Our target is the cobalt-precorrin-6Y C(15)-methyltransferase of Methanospirillum: MNIDTPTKPPSGGPTKDEILAISLFKLNLSPCDIFADLGCGTGRISREVAPLVKQVLAVDKRAEACKWTEKEAHASGISNMSVFNDDNRTFLSTIDHLDSAFVGGSQGLEEVIDALAKLKVRSLVINAVMLETANTAVSYLKKHGMFREIIMAQISRSYSIGSGIMFKPIDPVFIICGGF

We start from a minibinder of 72 residues: SVKLLPPSASSKEVEAALRKAAAEEGKDSPQARALFQQAIEALKRERDEAGEEEAEKVIERRKEIMREFIYN

Predicted complex (target, then binder):
């Protein structure tokens, strides 16, 4: 079977513009960073980070997400991204060095944070929509002395109705910042 | 413009091609970067198919090429 090129984006969709903007600012990236996008999905974070750092390590357990991310990186002319079809914990166990990380999912978050602490990551951002996920992130970051702040982002986007303008809220997102 | 090995190539074959391309064209050349990606895919396949002892050896080779081609 040779159906390796995806024709549709992986489920979950890309990170919204406003959440991305806050997350990038809080990551406070350095041109020398080795950066990991843990649960890269469509690869939007990875592509936005690539011009700002030395290397991007994009990780997703879904082969379709990895192939989509590879395709989009190539189409964008990105040359400093490597894509890994691994779960986050397995990936982190195979590396020796990491400066910064983005985490967009909740699966195995405790072990992911423990691994990031062991790697002495300077800066990380976790996006979460569930209160329970945010609580876990804050708790484990505090356990390691890595917690900096949590932001609850509530964005409303306008839409037209007749000749007027109304607003539709986007589901809130917790942005949890940490690192050493 | 890049030339990859067959998808069924062993990780060791891809790693040898990668080191040759890096020596000839540089570690950051399009050819070397493409072969690096192919090596990671081959190493993952072999890790997943191997018994415990052999999987550990594959993981160690993955760590080695990460050090050689990513961190430095």
């Amino acid at each position: 079977m040779n159906i390796d090129t995806p024709t549709k984006p992986p489920s979950g969709g890309p990170t919204k513009d406003e959440i991305l903007a806050i997350s990038l600012f809080k990551l406070n990236l350095s041109p020398c960073d080795i950066f990991a996008d843990l649960g890269c999905g469509t690869g939007r974070i990875s592509r936005e980070v690539a011009p700002l750092v030395k290397q991007v390590l994009a990780v997703d357990k879904r082969a379709e997400a990895c192939k989509w991310t590879e395709k989009e990186a190539h189409a964008s002319g990105i040359s400093n991204m490597s894509v890994f079809n691994d779960d986050n914990r397995t990936f982190l166990s195979t590396i020796d060095h990491l400066d910064s990380a983005f985490v967009g999912g909740s699966q195995g978050l405790e072990e992911v944070i423990d691994a990031l602490a062991k790697l002495k990551v300077r800066s990380l951002v976790i996006n979460a929509v569930m209160l329970e996920t945010a609580n876990t992130a804050v708790s484990y970051l505090k356990k390691h002395g890595m917690f900096r702040e949590i932001i609850m982002a509530q964005i409303s986007r306008s839409y037209s109705i007749g000749s007027g303008i109304m607003f539709k809220p986007i589901d809130p997102v917790f942005i949890i910042c940490g690192g050493f | 413009s890049v030339k990859l090995l067959p998808p069924s190539a062993s990780s060791k074959e891809v790693e040898a091609a990668l080191r040759k391309a890096a020596a000839e064209e540089g570690k950051d050349s399009p050819q070397a970067r493409a072969l690096f990606q192919q090596a990671i895919e081959a190493l993952k396949r072999e890790r997943d198919e191997a018994g415990e002892e052999e999987a550990e050896k594959v993981i160690e080779r993955r760590k080695e090429i990460m050090r050689e081609f990513i961190y430095n």

The site runs across the target's strands, where Ile34, Leu57 and Phe84 offer a hydrophobic surface. Around them lie the target's helical Thr90 and Thr94 and its acidic Glu70, Asp86 and Asp96. The binder meets all this with its second helix, including positions 33 to 47, and its third, including 59 to 71. Every structure here is computed, and every verdict on binding is a prediction from a modelled interface, not a measurement.

Each variant is built on the best design so far, the incumbent, and compared with it. We begin with Arg62→Gln/Tyr71→Glu. Arg62 touches the target's Phe84 and Thr94 and forms a salt bridge with Asp86, while Tyr71 rests on His97 and hydrogen-bonds to Lys54 and Asp96. Predicted affinity increases, and this becomes the incumbent. Gln62 keeps a hydrogen bond to the target's Thr94, and Glu71 lies against Ile34 and His97, still bonded to the Asp96 backbone. The binder's Lys63 gains a salt bridge to Asp96, which may help offset the hydrogen bonds its Arg33 loses.

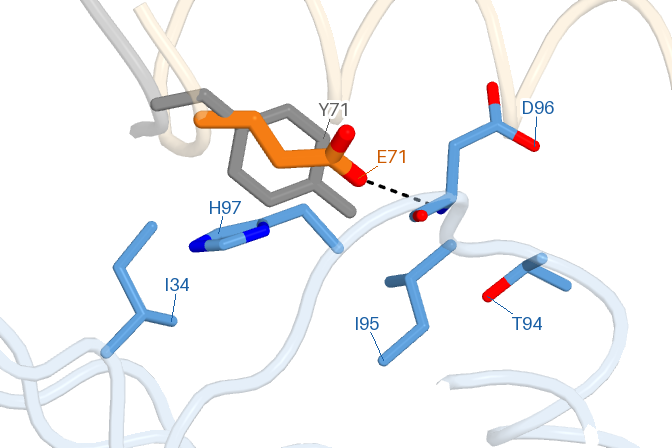
Tyr71→Glu, with the old side chain gray, the new one orange, and target residues including Ile34, Asp96 and His97 blue. The close-ups each come from a single predicted structure, whose polar contacts are dashed; the text counts only contacts that most of the models share.

Next comes Gln62→Val/Ile70→Leu, at residues touching the target's Thr94 and Leu57 respectively. The modelled interaction gets much weaker, and the binder cannot be placed reliably. Valine cannot make glutamine's side-chain hydrogen bond and leucine branches differently from isoleucine, so either could be responsible.

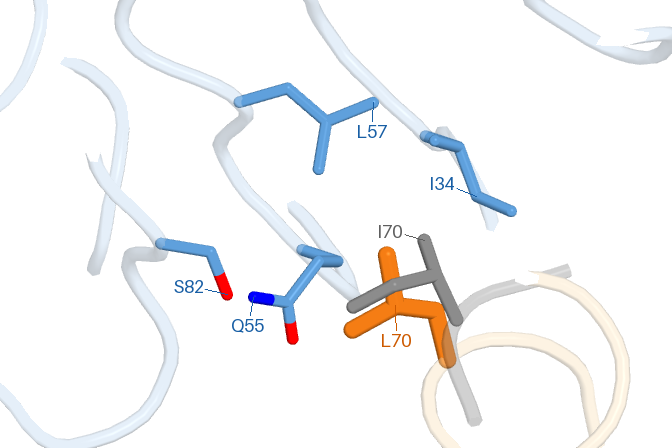
Ile70→Leu beside the target's Ile34, Gln55, Leu57 and Ser82.

Phe36→Val/Gln62→Arg replaces a ring lying on the target's Phe84 and the glutamine bonded to Thr94. Predicted affinity falls sharply, with no dependable binding geometry. Since the starting design accommodates Arg62, suspicion leans toward the lost ring, though this pair cannot prove it.

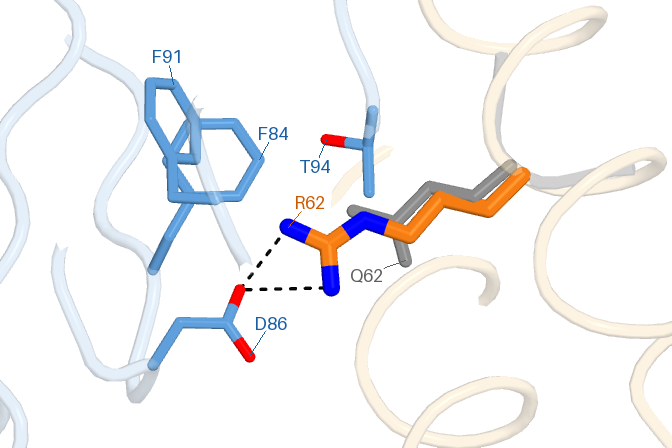
Gln62→Arg with the target's Phe84, Asp86, Phe91 and Thr94.

In Gln37→Trp/Arg47→Asn, the outgoing glutamine hydrogen-bonds to the backbone of the target's Val83, and the arginine pairs with Asp86 and touches Thr90. We see a large decrease in predicted affinity, and the complex is uncertain. Tryptophan may crowd the strand, while asparagine is short and uncharged.

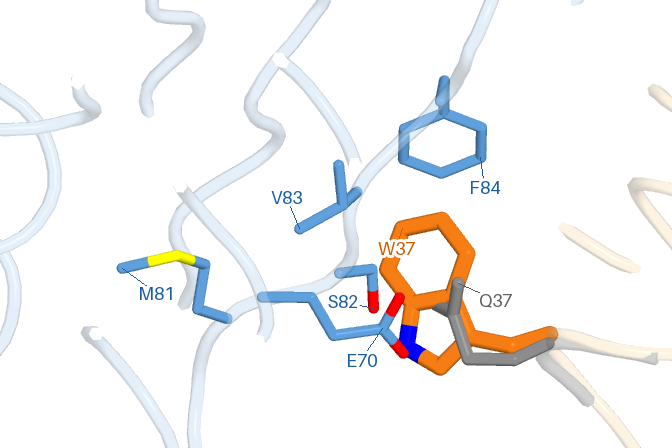
Gln37→Trp, laid onto the incumbent's pose, near the target's Glu70, Ser82 and Val83.

Gln37→Lys/Ile70→Ala changes that same partner of the target's Val83, along with the isoleucine on Leu57. The modelled interaction is far weaker, and no convincing pose emerges. Plausibly, alanine leaves the hydrophobic surface uncovered and lysine substitutes poorly for an amide.

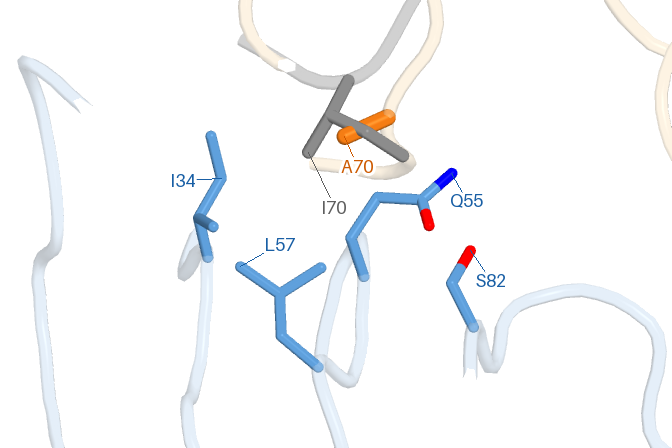
Ile70→Ala, superimposed on the incumbent's pose, by the target's Ile34 and Leu57.

Now consider Arg47→Glu/Glu71→Ala. Arg47 pairs with the target's Asp86, and Glu71 meets Ile34, His97 and the Asp96 backbone. Predicted affinity drops steeply. Glu47 finds no lasting partner, and Ala71 only grazes the target's Ile34 and Lys54. The salt bridge from the binder's Lys63 also disappears. Repulsion from the target's Asp86 and lost packing could both contribute.

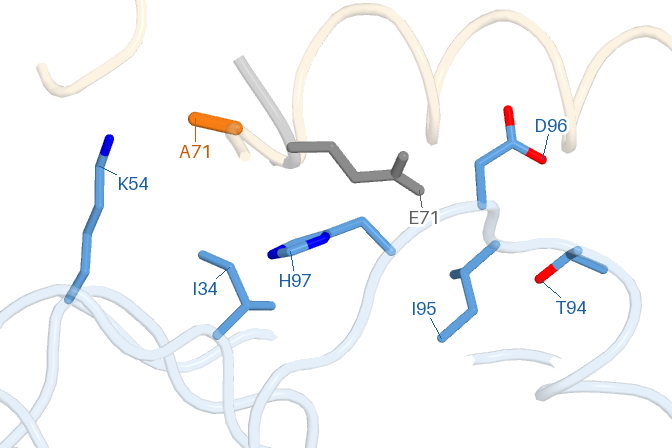
Glu71→Ala among the target's Ile34, Lys54, Asp96 and His97.

Ile59→Asp/Ile70→Thr alters one isoleucine that brushes the target's Ser93 and Thr94 and another that sits on Leu57. The modelled interaction weakens greatly, leaving the binder's position in doubt. Both replacements are more polar, and probably costlier to take out of water.

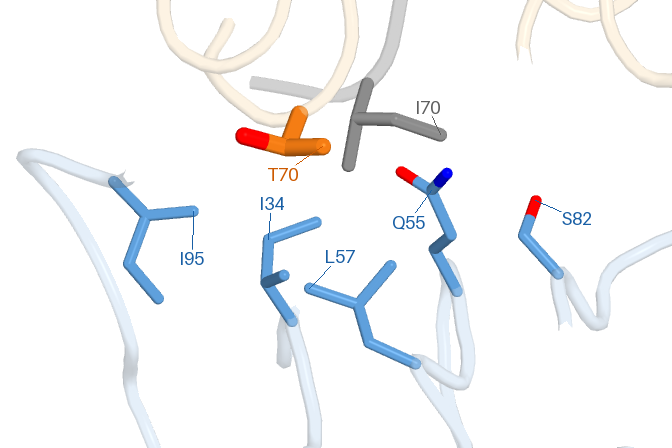
Ile70→Thr facing the target's Ile34, Leu57 and Ile95.

With Gln37→Leu/Glu71→Val, we return to the residues bonded to the target's backbone at Val83 and Asp96. Predicted affinity decreases. Leu37 hardly reaches the strand, while Val71 touches the target's His97 and bonds to Lys54 through its own backbone. Both original hydrogen bonds are gone, as is the salt bridge from the binder's Lys63, which may account for the decline.

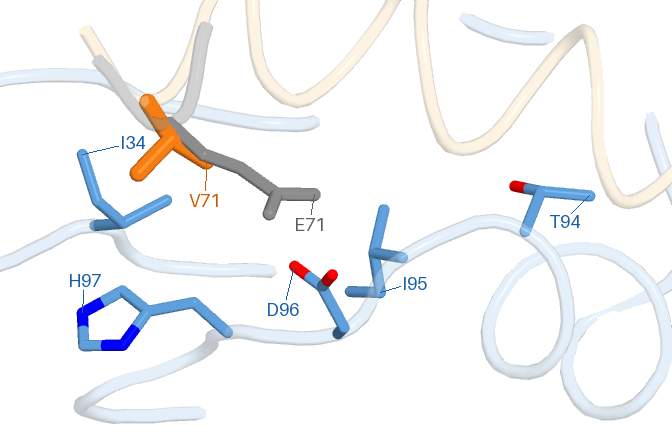
Glu71→Val with the target's Ile34, Asp96 and His97.

Phe36→Asn/Arg47→Lys exchanges the ring on the target's Phe84 and the arginine at Asp86 and Thr90. The result is a much weaker modelled interaction, without a trustworthy pose. Keeping the positive charge is not enough here, perhaps because the ring or arginine's reach is needed too.

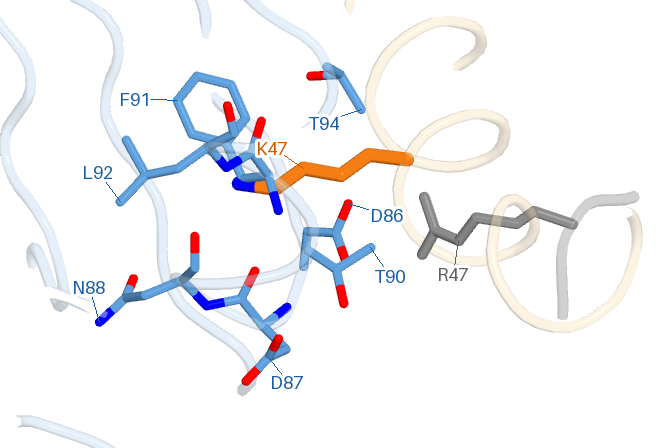
Arg47→Lys, placed on the incumbent's pose, near the target's Asp86 and Thr90.

In Glu41→Asp/Val58→Ile, the glutamate sits near the like charge of the target's Glu70, and the valine has no consistent target contact. The modelled interaction gets stronger, so we carry both mutations forward. Asp41 remains near that acid, and Ile58 still lacks a partner. The binder's Arg33 regains hydrogen bonds to the target's Gln55, Ser79 and Ser82, while its Phe36 leaves Phe84 and its Arg47 leaves Thr90. A small repositioning is possible, but the mutated residues' contacts do not explain the gain.

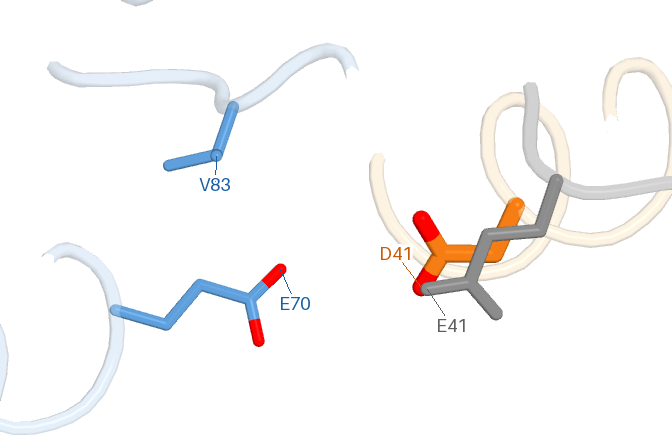
Glu41→Asp beside the target's Glu70 and Val83.

On this new incumbent, Gln62→Leu/Glu71→Asn changes the contact with the target's Thr94 and the residue lying along Ile95, Asp96 and His97. Predicted affinity is greatly reduced, and the docking is unresolved. Leucine may suit the threonine's polar surroundings poorly, or asparagine may be too short for the loop.

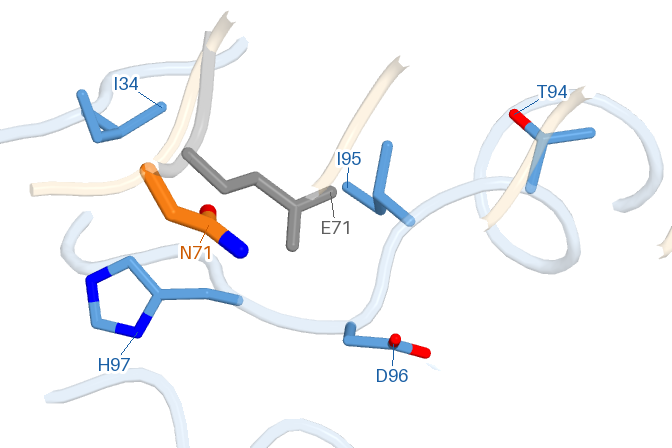
Glu71→Asn alongside the target's Ile95, Asp96 and His97.

Phe36→Ile/Gln62→Lys acts on residues now resting against the target's Ser82 and Thr94. The modelled interaction becomes far weaker. Lys62 actually adds a salt bridge to the target's Asp86 and contact with Phe84, but Ile36 only skims Ser82. The binder's Met66 and Ile70 also lose the target's Ile95 and Leu57 respectively. The lost packing seems to outweigh the new charge pair.

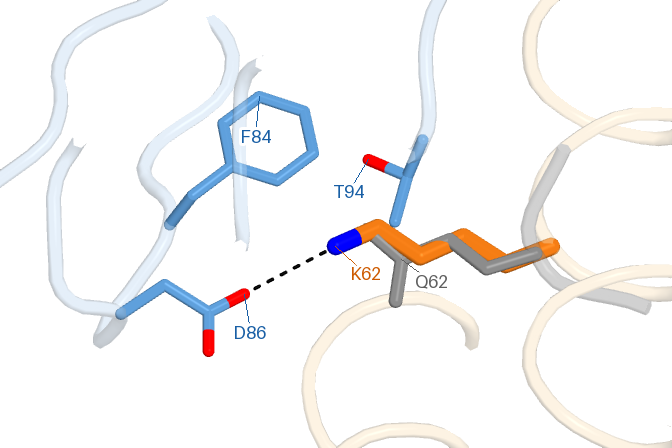
Gln62→Lys with the target's Phe84, Asp86 and Thr94.

Then we have Phe36→Gln/Arg67→Lys, affecting the ring on the target's Ser82 and a salt bridge to Asp96. Predicted affinity decreases heavily, and there is no reliable complex to inspect. Ring loss is again a candidate, although lysine's shorter reach could matter as well.

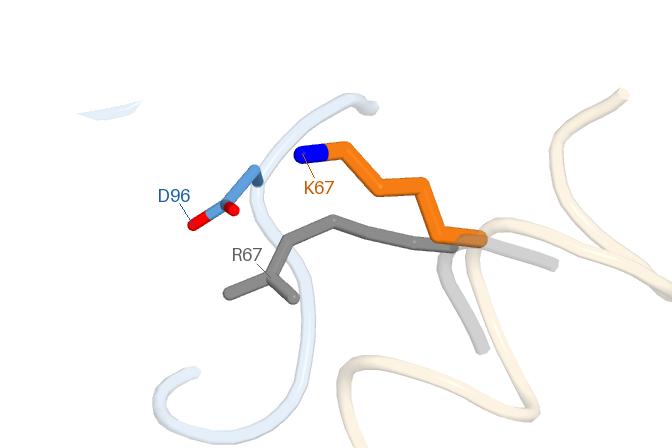
Arg67→Lys opposite the target's Asp96.

Gln37→Arg/Ile70→Tyr replaces the glutamine on the target's Val83 and the isoleucine on Gln55 and Leu57. The modelled interaction loses a great deal of strength. Tyr70 retains both neighbours and hydrogen-bonds to the target's Ser82, but the binder's Arg33 and Phe36 lose that serine, and Arg37 merely brushes the target's Glu70. Tyrosine may displace useful contacts just as arginine gives up the backbone bond.

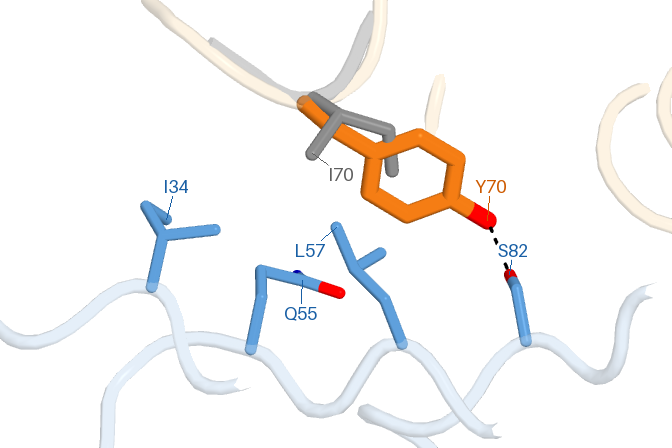
Ile70→Tyr near the target's Gln55, Leu57 and Ser82.

Phe36→Leu/Arg47→Tyr revisits the partners of the target's Ser82 and Asp86. Predicted affinity ends up far lower. Leu36 and Tyr47 make only glancing contact with the target's Ser82 and Thr90, and the binder's Arg47 and Lys63 salt bridges are gone. The loss probably reflects missing charge pairs, poorer packing or both.

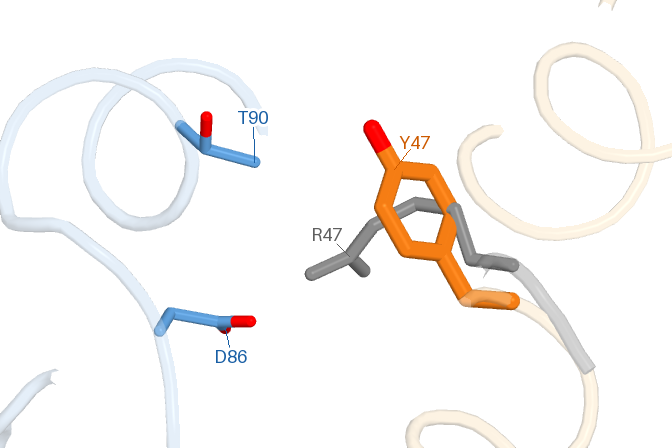
Arg47→Tyr by the target's Asp86 and Thr90.

In Ala39→Leu/Ile59→Leu, the alanine has no stable target contact, and the isoleucine lightly touches the target's Thr90, Ser93 and Thr94. Predicted affinity rises, and both mutations are kept. Leu59 settles against the target's Thr90, while Leu39 gains no partner and the binder's Ile70 loses Gln55. A better fit at 59 or steadier helices could explain this, but we cannot separate the two mutations.

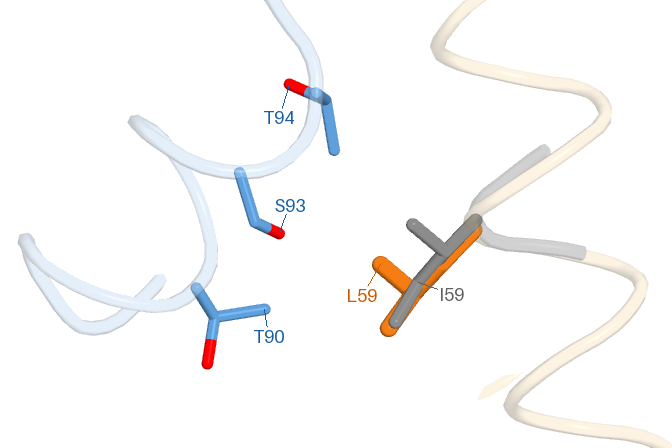
Ile59→Leu next to the target's Thr90, Ser93 and Thr94.

The best design therefore carries Ala39→Leu/Glu41→Asp/Val58→Ile/Ile59→Leu/Arg62→Gln/Tyr71→Glu, with a confidently modelled interface and much higher predicted affinity than the start: SVKLLPPSASSKEVEAALRKAAAEEGKDSPQARALFQQLIDALKRERDEAGEEEAEKILERQKEIMREFIEN

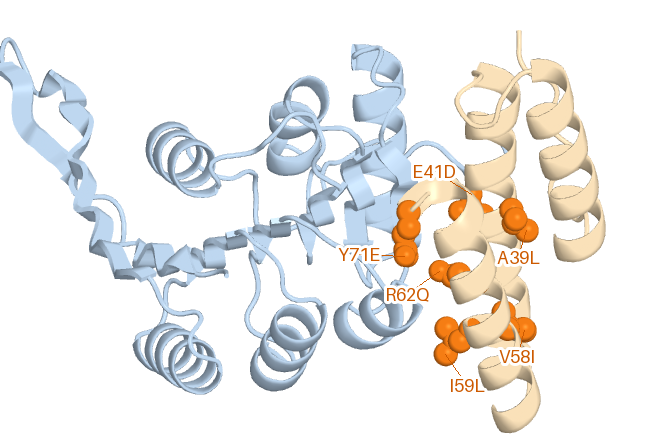
The whole final complex, with the target pale blue, the binder pale orange, and side chains that differ from the start as orange spheres.

So what does this target want? The mutations come in pairs, so preferences at single positions are inferences. The predictions favor a hydrophobic centre, with the binder's Ile40, Met66 and Ile70 covering the target's Phe84, Leu57 and Ile34, and an aromatic ring at 36 against Ser82. Along the edge, they favor Arg33 and Gln37 hydrogen-bonding to the target's backbone. They also favor positive charges facing the target's aspartates: Arg47 for Asp86, and Lys63 and Arg67 for Asp96.

Elsewhere on the binder, the preferred combination has leucine at 59 and neutral glutamine at 62 against the target's threonines, and glutamate at 71 along its His97 loop despite the nearby like charge. Leu39, Asp41 and Ile58 accompany gains, with less certain roles. The predictions argue against removing the ring at 36, replacing the amide at 37 or the arginine at 47, reshaping Ile70 or shortening Glu71, and against buying a new polar contact at the cost of established packing.